# Nanobody variants against an ERCC4 domain-containing protein

Target, an ERCC4 domain-containing protein: MLLISKKKGAMTNKYTVIQDTREQDGWFFSPYDRCEGMEVATMNTGDYTIKGYEEVVCIERKASVSELAMNLGRKKGPFQNEMERMKSFPFSFLILEFDMEHLLKYPEGSRVPNKSRSKVKVTGKYLLKCLMEFQIWYETKILFCGNKQNAFLVCNSIFKRLAELFNEESDDKKGYDRLDF

Starting nanobody, numbered sequentially along the chain: EVQVVESGGGLVQPGGSLRLSCAASGFSSTKRIVLMAWYRQAPGNQHERVAIILYSGMAFYRDSVKGRFTISRDNAKNTGYLQMNSLKSEDTAVYYCATVIVNTYDARDHKRYWGQGTQVTVSS

Predicted starting complex, target first:
């Protein structure tokens, strides 16, 4: 009687997403393919992570240029502290649901009242300056994804690649081919 | 019953070395340790993360210990190690091992376990 050989398991490449309890109108990760779904839990830093890897992976989401402008204006201290905390995560990303063009036009197309626009100090050029400073000083990985759907796809792709990376031993040549830019 | 046990702490002079061990046991072979981390806490201070090692062997370090500390693991023995060289007085703390243990067939089945801590004292 022959024993059936073990099956090669890609099961270790599955992941469960954690969404922070305070995230509003965010992404929804349904069970599909390697994603096992999404759970909601309190997170000290960031909006999304992978269950079990809460100390390793941190995703911060910004839904609009106006939200970012608020963070870099009136709430700059708290937001800068958030970016500093994100530096302690081996894999941390700031994912933007808008593109560079939308950023640089700010405050045009925003809800800023017409009579207040001449007094606006937080402009698209200032926002870009701050984002580049964060990338330099806090090593924040910044992705302009253009819209909500593409930002979700990018985030999910990041999670898939990280799950692969975390579950393979260090001499796996596949990792190099996937990370080569 | 899952158990995590640290060992290897002690008293050492500045510039000396210690090797901490973290052994995890009491879980089925369908589970694996996906992450081991070392934390430390000095009296009156907050916990701080010192090093992380993933199942793959990828390691990450707090800036203040880079080049002096090396984290490693033996997956077959479910044991991790923290080699601490060039020790300084500011390294004095209780060191805690944390392990994240995951069912390899269901990533939703996760739990984090802590050891009891081991004292490291760097003193002339």
């Amino acid at each position: 009687m022959l024993l059936i050989s073990k099956k090669k398991g890609a099961m270790t490449n599955k992941y469960t997403v954690i969404q922070d309890t305070r995230e509003q109108d965010g992404w929804f990760f349904s069970p599909y393919d390697r994603c096992e779904g999404m759970e909601v839990a309190t997170m000290n830093t960031g909006d999304y992570t992978i269950k079990g890897y809460e100390e390793v992976v941190c995703i911060e989401r910004k839904a609009s240029v106006s939200e970012l402008a608020m963070n870099l204006g009136r709430k700059k201290g708290p937001f800068q502290n958030e970016m500093e905390r994100m530096k302690s995560f081996p894999f941390s990303f700031l994912i933007l649901e808008f593109d560079m063009e939308h950023l640089l036009k700010y405050p045009e197309g925003s809800r800023v009242p017409n009579k207040s626009r001449s007094k606006v100090k937080v402009t698209g050029k200032y926002l870009l300056k701050c984002l580049m400073e964060f990338q330099i000083w806090y090593e924040t990985k910044i992705l302009f994804c253009g819209n909500k759907q593409n930002a979700f796809l990018v985030c999910n792709s990041i999670f898939k690649r990280l799950a692969e990376l975390f579950n393979e031993e260090s001499d796996d040549k596949k990792g190099y081919d996937r990370l080569d830019f | 019953e899952v158990q995590v046990v640290e060992s290897g702490g002690g008293l050492v002079q500045p510039g000396g070395s210690l090797r901490l061990s973290c052994a995890a046991s009491g879980f089925s072979s369908t589970k694996r340790i996906v992450l081991m981390a070392w934390y430390r806490q000095a009296p009156g201070n907050q916990h701080e993360r010192v090093a992380i090692i993933l199942y793959s062997g990828m390691a990450f370090y707090r800036d203040s210990v880079k080049g002096r500390f090396t984290i490693s693991r033996d997956n077959a023995k479910n044991t991790g190690y923290l080699q601490m060289n060039s020790l300084k007085s500011e390294d004095t703390a209780v060191y805690y091992c944390a392990t994240v243990i995951v069912n390899t067939y269901d990533a939703r089945d996760h739990k984090r376990y802590w050891g009891q801590g081991t004292q490291v004292t760097v003193s002339s």

All structures and changes in binding are predictions, not measurements.

## p.Leu54Ile and p.Tyr55Asn

With the starting nanobody as the template, the CDR2 mutations p.Leu54Ile and p.Tyr55Asn reduce predicted binding. Binder Leu54 rests against target Phe166, while Tyr55 grazes target Phe166, Asn167 and Glu169. The variant has no reliable pose, and either the altered branching or the lost ring could be responsible.

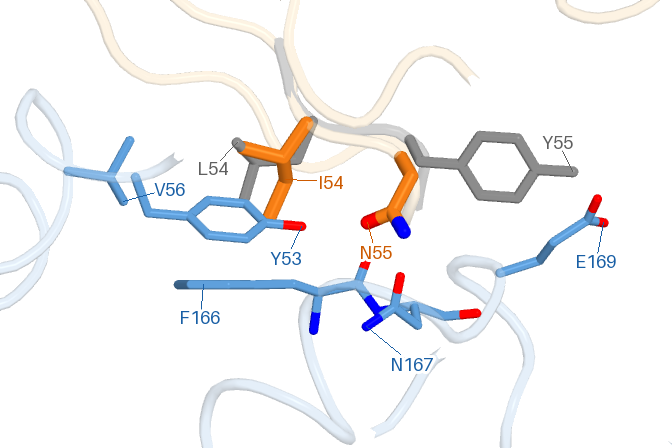
Mutations p.Leu54Ile and p.Tyr55Asn on the template's pose, with old side chains gray, new ones orange, and target residues including Tyr53, Phe166 and Glu169 blue. Dashes in these pictures mark polar contacts in a single prediction; the discussion ignores those that don't recur across predictions.

## p.Ile52Tyr and p.Thr104Met

Combining p.Ile52Tyr in CDR2 with p.Thr104Met in CDR3 sends computed binding down. In the template, Ile52 lightly contacts target Glu55 and Val56, and Thr104 lies against target Thr12. Either larger side chain might crowd the interface, but the new contacts are uncertain.

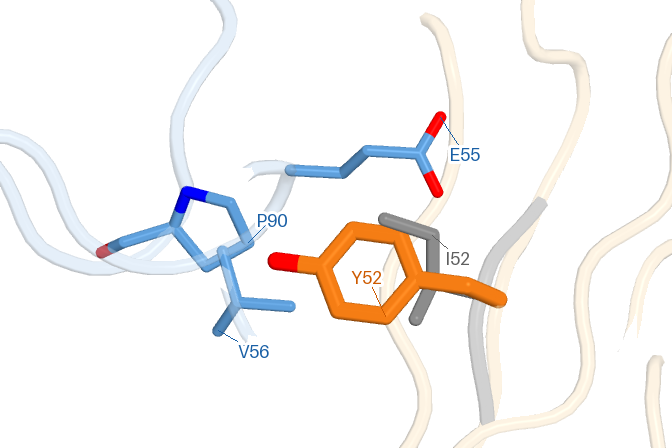
Mutation p.Ile52Tyr on the template's pose, with target Glu55, Val56 and Pro90.

## p.Leu35Asn

With p.Leu35Asn in CDR1, predicted binding is reduced. Binder Leu35 only brushes target Gly52, Tyr53, Glu55 and Val56, and the variant cannot be placed reliably. Such light contacts explain little, although leucine may provide nonpolar cover that an amide cannot.

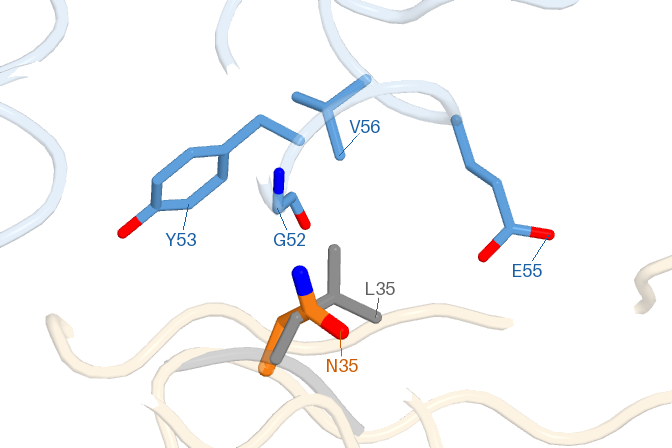
Mutation p.Leu35Asn on the template's pose, with target Gly52, Tyr53, Glu55 and Val56.

## p.Ser56Leu and p.Phe60Val

The CDR2 pair p.Ser56Leu and p.Phe60Val reduces predicted binding. Binder Ser56 shares a backbone hydrogen bond with target Ser170, and Phe60 packs against target Pro90 and Phe91. No dependable pose emerges. Valine may fall short of this hydrophobic patch, or leucine may be too bulky at position 56.

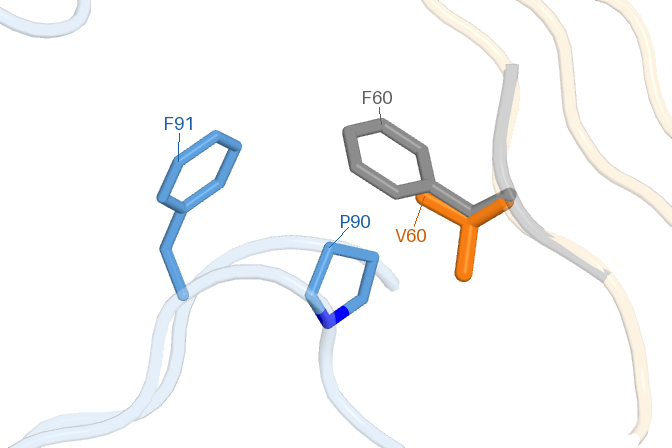
Mutation p.Phe60Val on the template's pose, with target Pro90 and Phe91.

## p.Leu35Arg and p.Val100Leu

When p.Leu35Arg in CDR1 accompanies p.Val100Leu in CDR3, computed binding goes down. Binder Val100 sits on target Gly52, which Leu35 also grazes. The new arrangement is uncertain, but a partly buried charge or extra bulk against the target backbone could be costly.

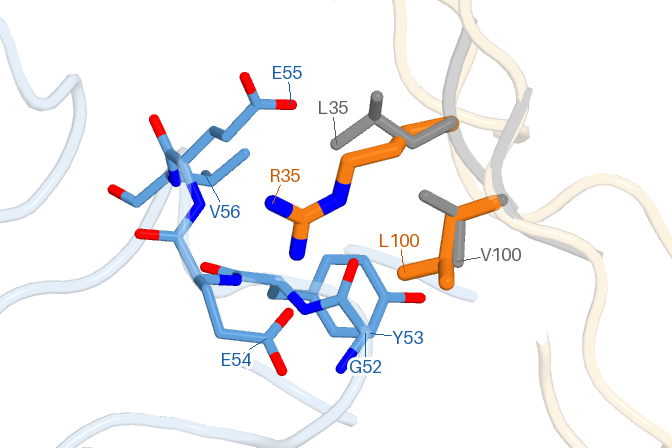
Mutations p.Leu35Arg and p.Val100Leu on the template's pose, with target Gly52 through Val56.

## p.Phe60Val and p.His110Glu

Pairing p.Phe60Val in CDR2 with p.His110Glu in CDR3 reduces predicted binding. Binder His110 lies against target Lys51 and Gly52 and hydrogen-bonds to the latter's backbone. Glutamate could in principle pair with the lysine, but no trustworthy pose shows this. Its effect cannot be separated from removal of the ring that covers target Pro90 and Phe91.

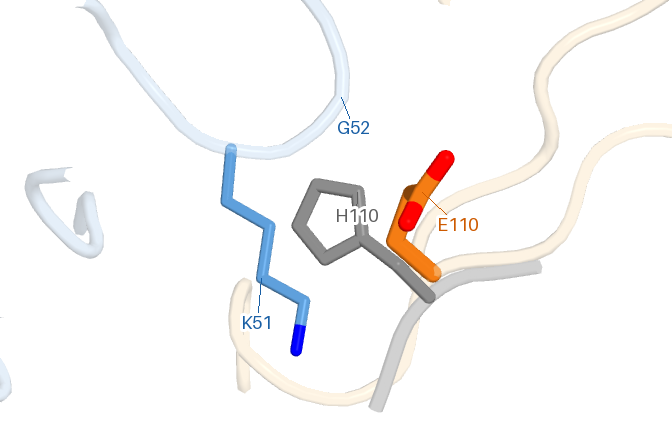
Mutation p.His110Glu with target Lys51 and Gly52.

## p.Ile52Val

After p.Ile52Val in CDR2, computed binding goes down. Valine is one carbon smaller than binder Ile52, which only skims target Glu55 and Val56, yet the variant has no well-defined pose. These contacts do not readily explain the loss.

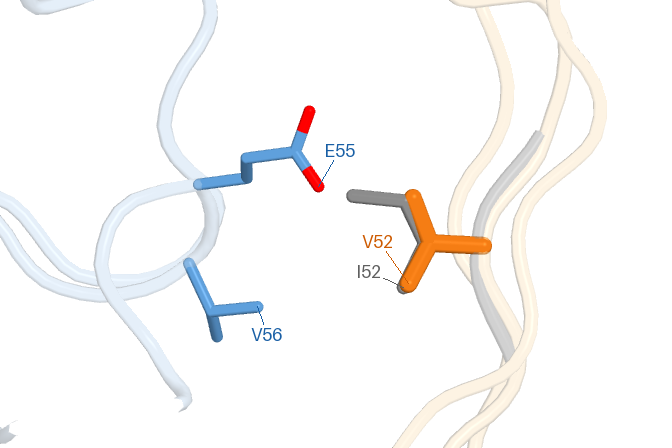
Mutation p.Ile52Val on the template's pose, with target Glu55 and Val56.

## p.His110Thr

With p.His110Thr in CDR3, predicted binding is greatly improved, and this design becomes the template. Threonine keeps the packing against target Lys51 but gives up both contacts with Gly52. Elsewhere, binder Ser56, Thr104 and Ala107 gain packing against target Phe166, Met11 and Tyr15, respectively. The smaller side chain may let both CDR2 and CDR3 settle closer to the target.

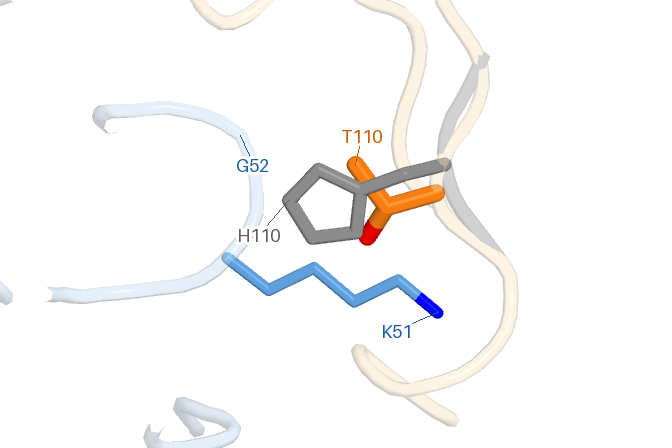
Mutation p.His110Thr with target Lys51 and Gly52.

## p.Ser56Asn and p.Val102Gly

Adding p.Ser56Asn in CDR2 and p.Val102Gly in CDR3 sharply reduces predicted binding. In the template, Ser56 now shares a backbone hydrogen bond with target Phe166 and nestles against that residue and Glu168, while binder Val102 has no persistent contact. The variant cannot be positioned reliably. Asparagine may fit poorly, or glycine may loosen CDR3.

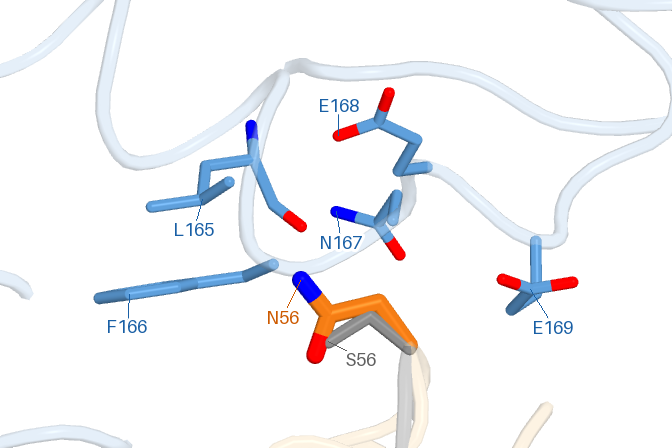
Mutation p.Ser56Asn on the template's pose, with target Leu165 through Glu169.

## p.Arg108Asn

With p.Arg108Asn in CDR3, computed binding goes up, and the mutation joins Thr110 in the template. The residue's backbone still hydrogen-bonds to target Thr16 and Lys51. Arginine's packing against target Thr16 and Glu36 gives way to hydrogen bonds with Thr16 and the Glu36 backbone, and binder Ala107 gains packing on that glutamate. The short amide appears to suit these nearby polar groups.

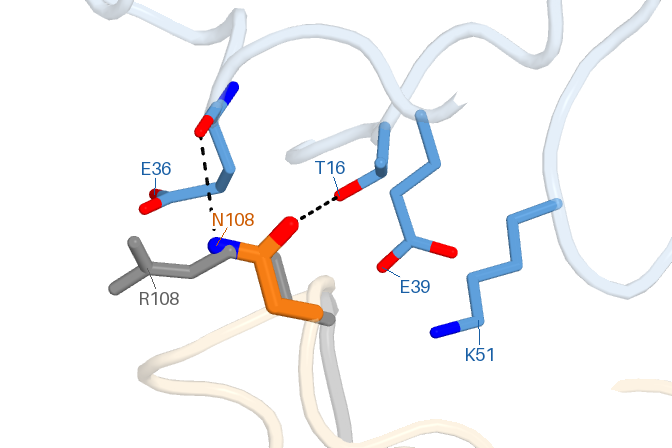
Mutation p.Arg108Asn with target Thr16, Glu36, Glu39 and Lys51.

## p.Asp106Ser

The CDR3 mutation p.Asp106Ser reduces predicted binding. Binder Asp106 sits near the like-charged target Glu36, so removing its charge might be expected to help. Serine hardly reaches that glutamate, to which binder Asn108 gains a backbone hydrogen bond while Ala107 loses its packing. The lost packing may matter, but the contacts offer no clear explanation.

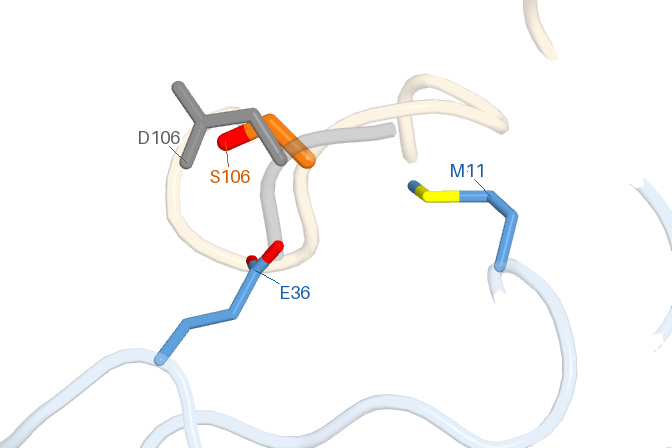
Mutation p.Asp106Ser with target Met11 and Glu36.

## p.Ala107Ser and p.Asn108Arg

Together, p.Ala107Ser and p.Asn108Arg in CDR3 improve predicted binding, and both pass into the template. Binder Ala107 packs against target Lys14, Tyr15 and Glu36. Serine keeps the Tyr15 contact and uses its hydroxyl to hydrogen-bond with target Glu36 and with both the side chain and backbone of Thr16. Its own backbone also bonds to Glu36. The restored Arg108 packs on target Thr16 in place of asparagine's side-chain bond, retaining the other hydrogen bonds.

This design differs from the earlier p.His110Thr template only by Ser107, so the gain over that design belongs to serine, plausibly through its hydrogen bonds. Ser107 with Asn108 is untested.

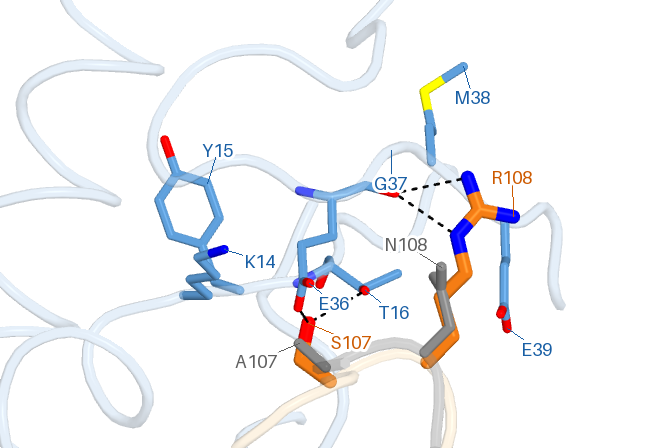
Mutations p.Ala107Ser and p.Asn108Arg with target Lys14, Tyr15, Thr16 and Glu36.

## p.Met58Trp

With p.Met58Trp in CDR2, computed binding goes down steeply. Binder Met58 lies against target Phe91 and Leu165, whereas the variant has no credible pose. This hydrophobic site probably accommodates a flexible chain more easily than a rigid double ring.

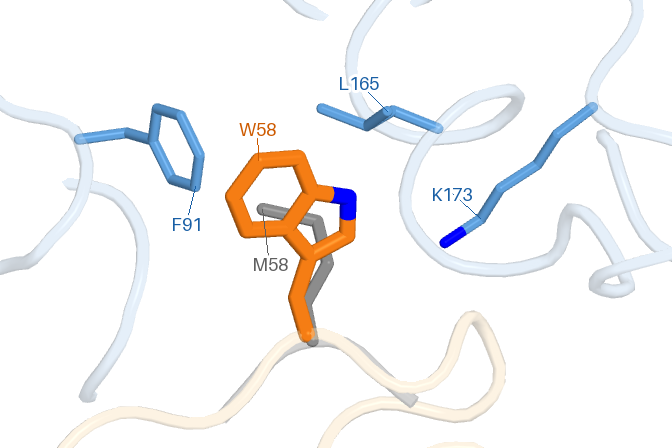
Mutation p.Met58Trp on the template's pose, with target Phe91, Leu165 and Lys173.

## p.Phe60Tyr

Introducing p.Phe60Tyr in CDR2 greatly reduces predicted binding. Tyrosine adds only a hydroxyl to the ring that covers target Pro90 and Phe91. Its contacts are unresolved, but the patch may lack room or a hydrogen-bond partner for that group.

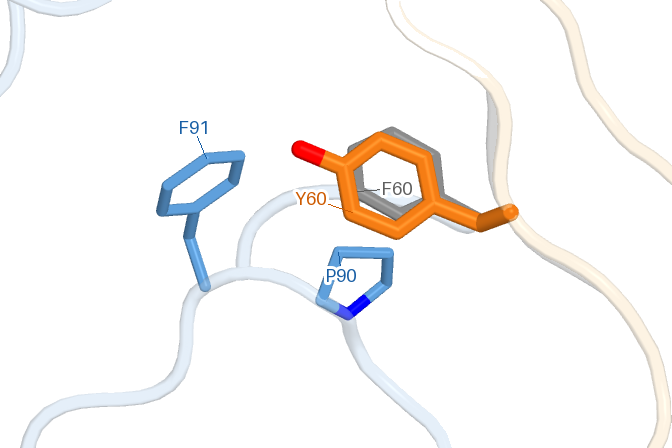
Mutation p.Phe60Tyr on the template's pose, with target Pro90 and Phe91.

## p.Leu54Asp and p.Tyr105Trp

For p.Leu54Asp in CDR2 with p.Tyr105Trp in CDR3, predicted binding is strongly reduced. Binder Leu54 packs against target Tyr53 and Phe166, while Tyr105 only brushes target Lys6 and Glu36. A carboxylate is probably ill suited to those aromatic rings, although the pose is uncertain and tryptophan may also contribute.

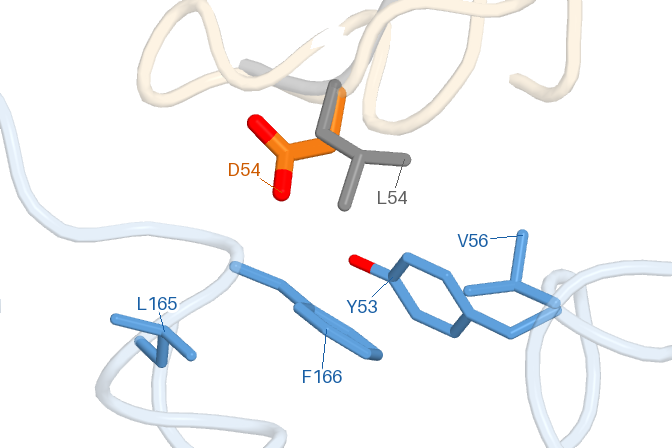
Mutation p.Leu54Asp on the template's pose, with target Tyr53, Val56, Leu165 and Phe166.

## p.Ser107Arg

The CDR3 mutation p.Ser107Arg sends computed binding down sharply. Binder Ser107 fits against target Tyr15 while hydrogen-bonding to Thr16 and Glu36, and the arginine variant cannot be placed with confidence. Since alanine and serine both fit, the site probably needs a small residue.

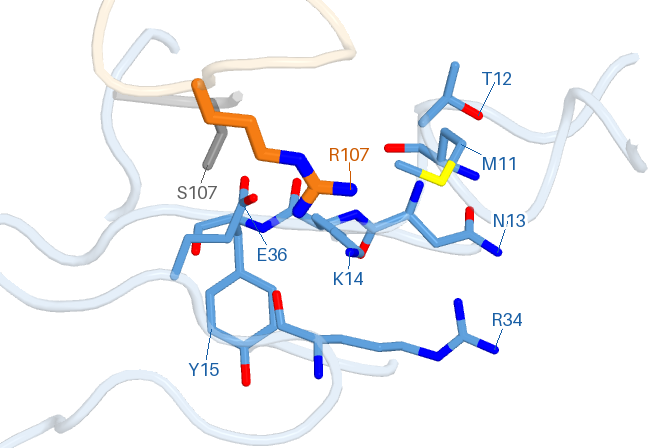
Mutation p.Ser107Arg on the template's pose, with target Lys14, Tyr15, Arg34 and Glu36.

## What the target wants from a binder

The best design carries p.Ala107Ser and p.His110Thr. Its interface is modelled with confidence, and predicted binding is greatly improved over the start.

Its sequence: EVQVVESGGGLVQPGGSLRLSCAASGFSSTKRIVLMAWYRQAPGNQHERVAIILYSGMAFYRDSVKGRFTISRDNAKNTGYLQMNSLKSEDTAVYYCATVIVNTYDSRDTKRYWGQGTQVTVSS

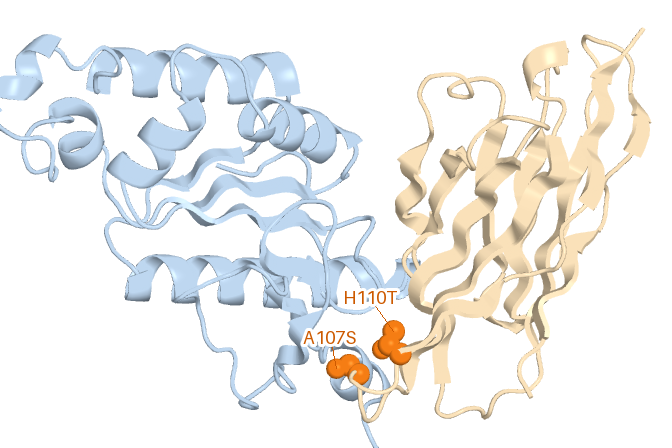
The whole complex, with the target pale blue, the binder pale orange, and the side chains from p.Ala107Ser and p.His110Thr as orange spheres.

The predictions favor closely fitted nonpolar side chains in CDR2: Ile52 on target Val56, Leu54 on target Tyr53 and Phe166, Met58 on target Phe91 and Leu165, and Phe60 on target Pro90 and Phe91. Beside them, binder Tyr55 hydrogen-bonds to target Glu169, and the small Ser56 to the backbone of target Leu165 and Phe166.

In CDR3, they favor small hydroxyl-bearing residues, with Ser107 bonding to target Thr16 and Glu36 and Thr110 resting on target Lys51. Binder position 108 accepts arginine or asparagine, both of which keep its backbone bonds. Target Glu55 is met by salt bridges from binder Arg49 and Arg112 and a hydrogen bond from Tyr39, although no design tests these positions.

The predictions argue against tryptophan at binder position 58, tyrosine at 60 and arginine at 107, and less strongly against asparagine at 35, valine at 52 and serine at 106. Neither a light contact nor a nearby like charge means that a residue can be replaced without a cost in predicted binding.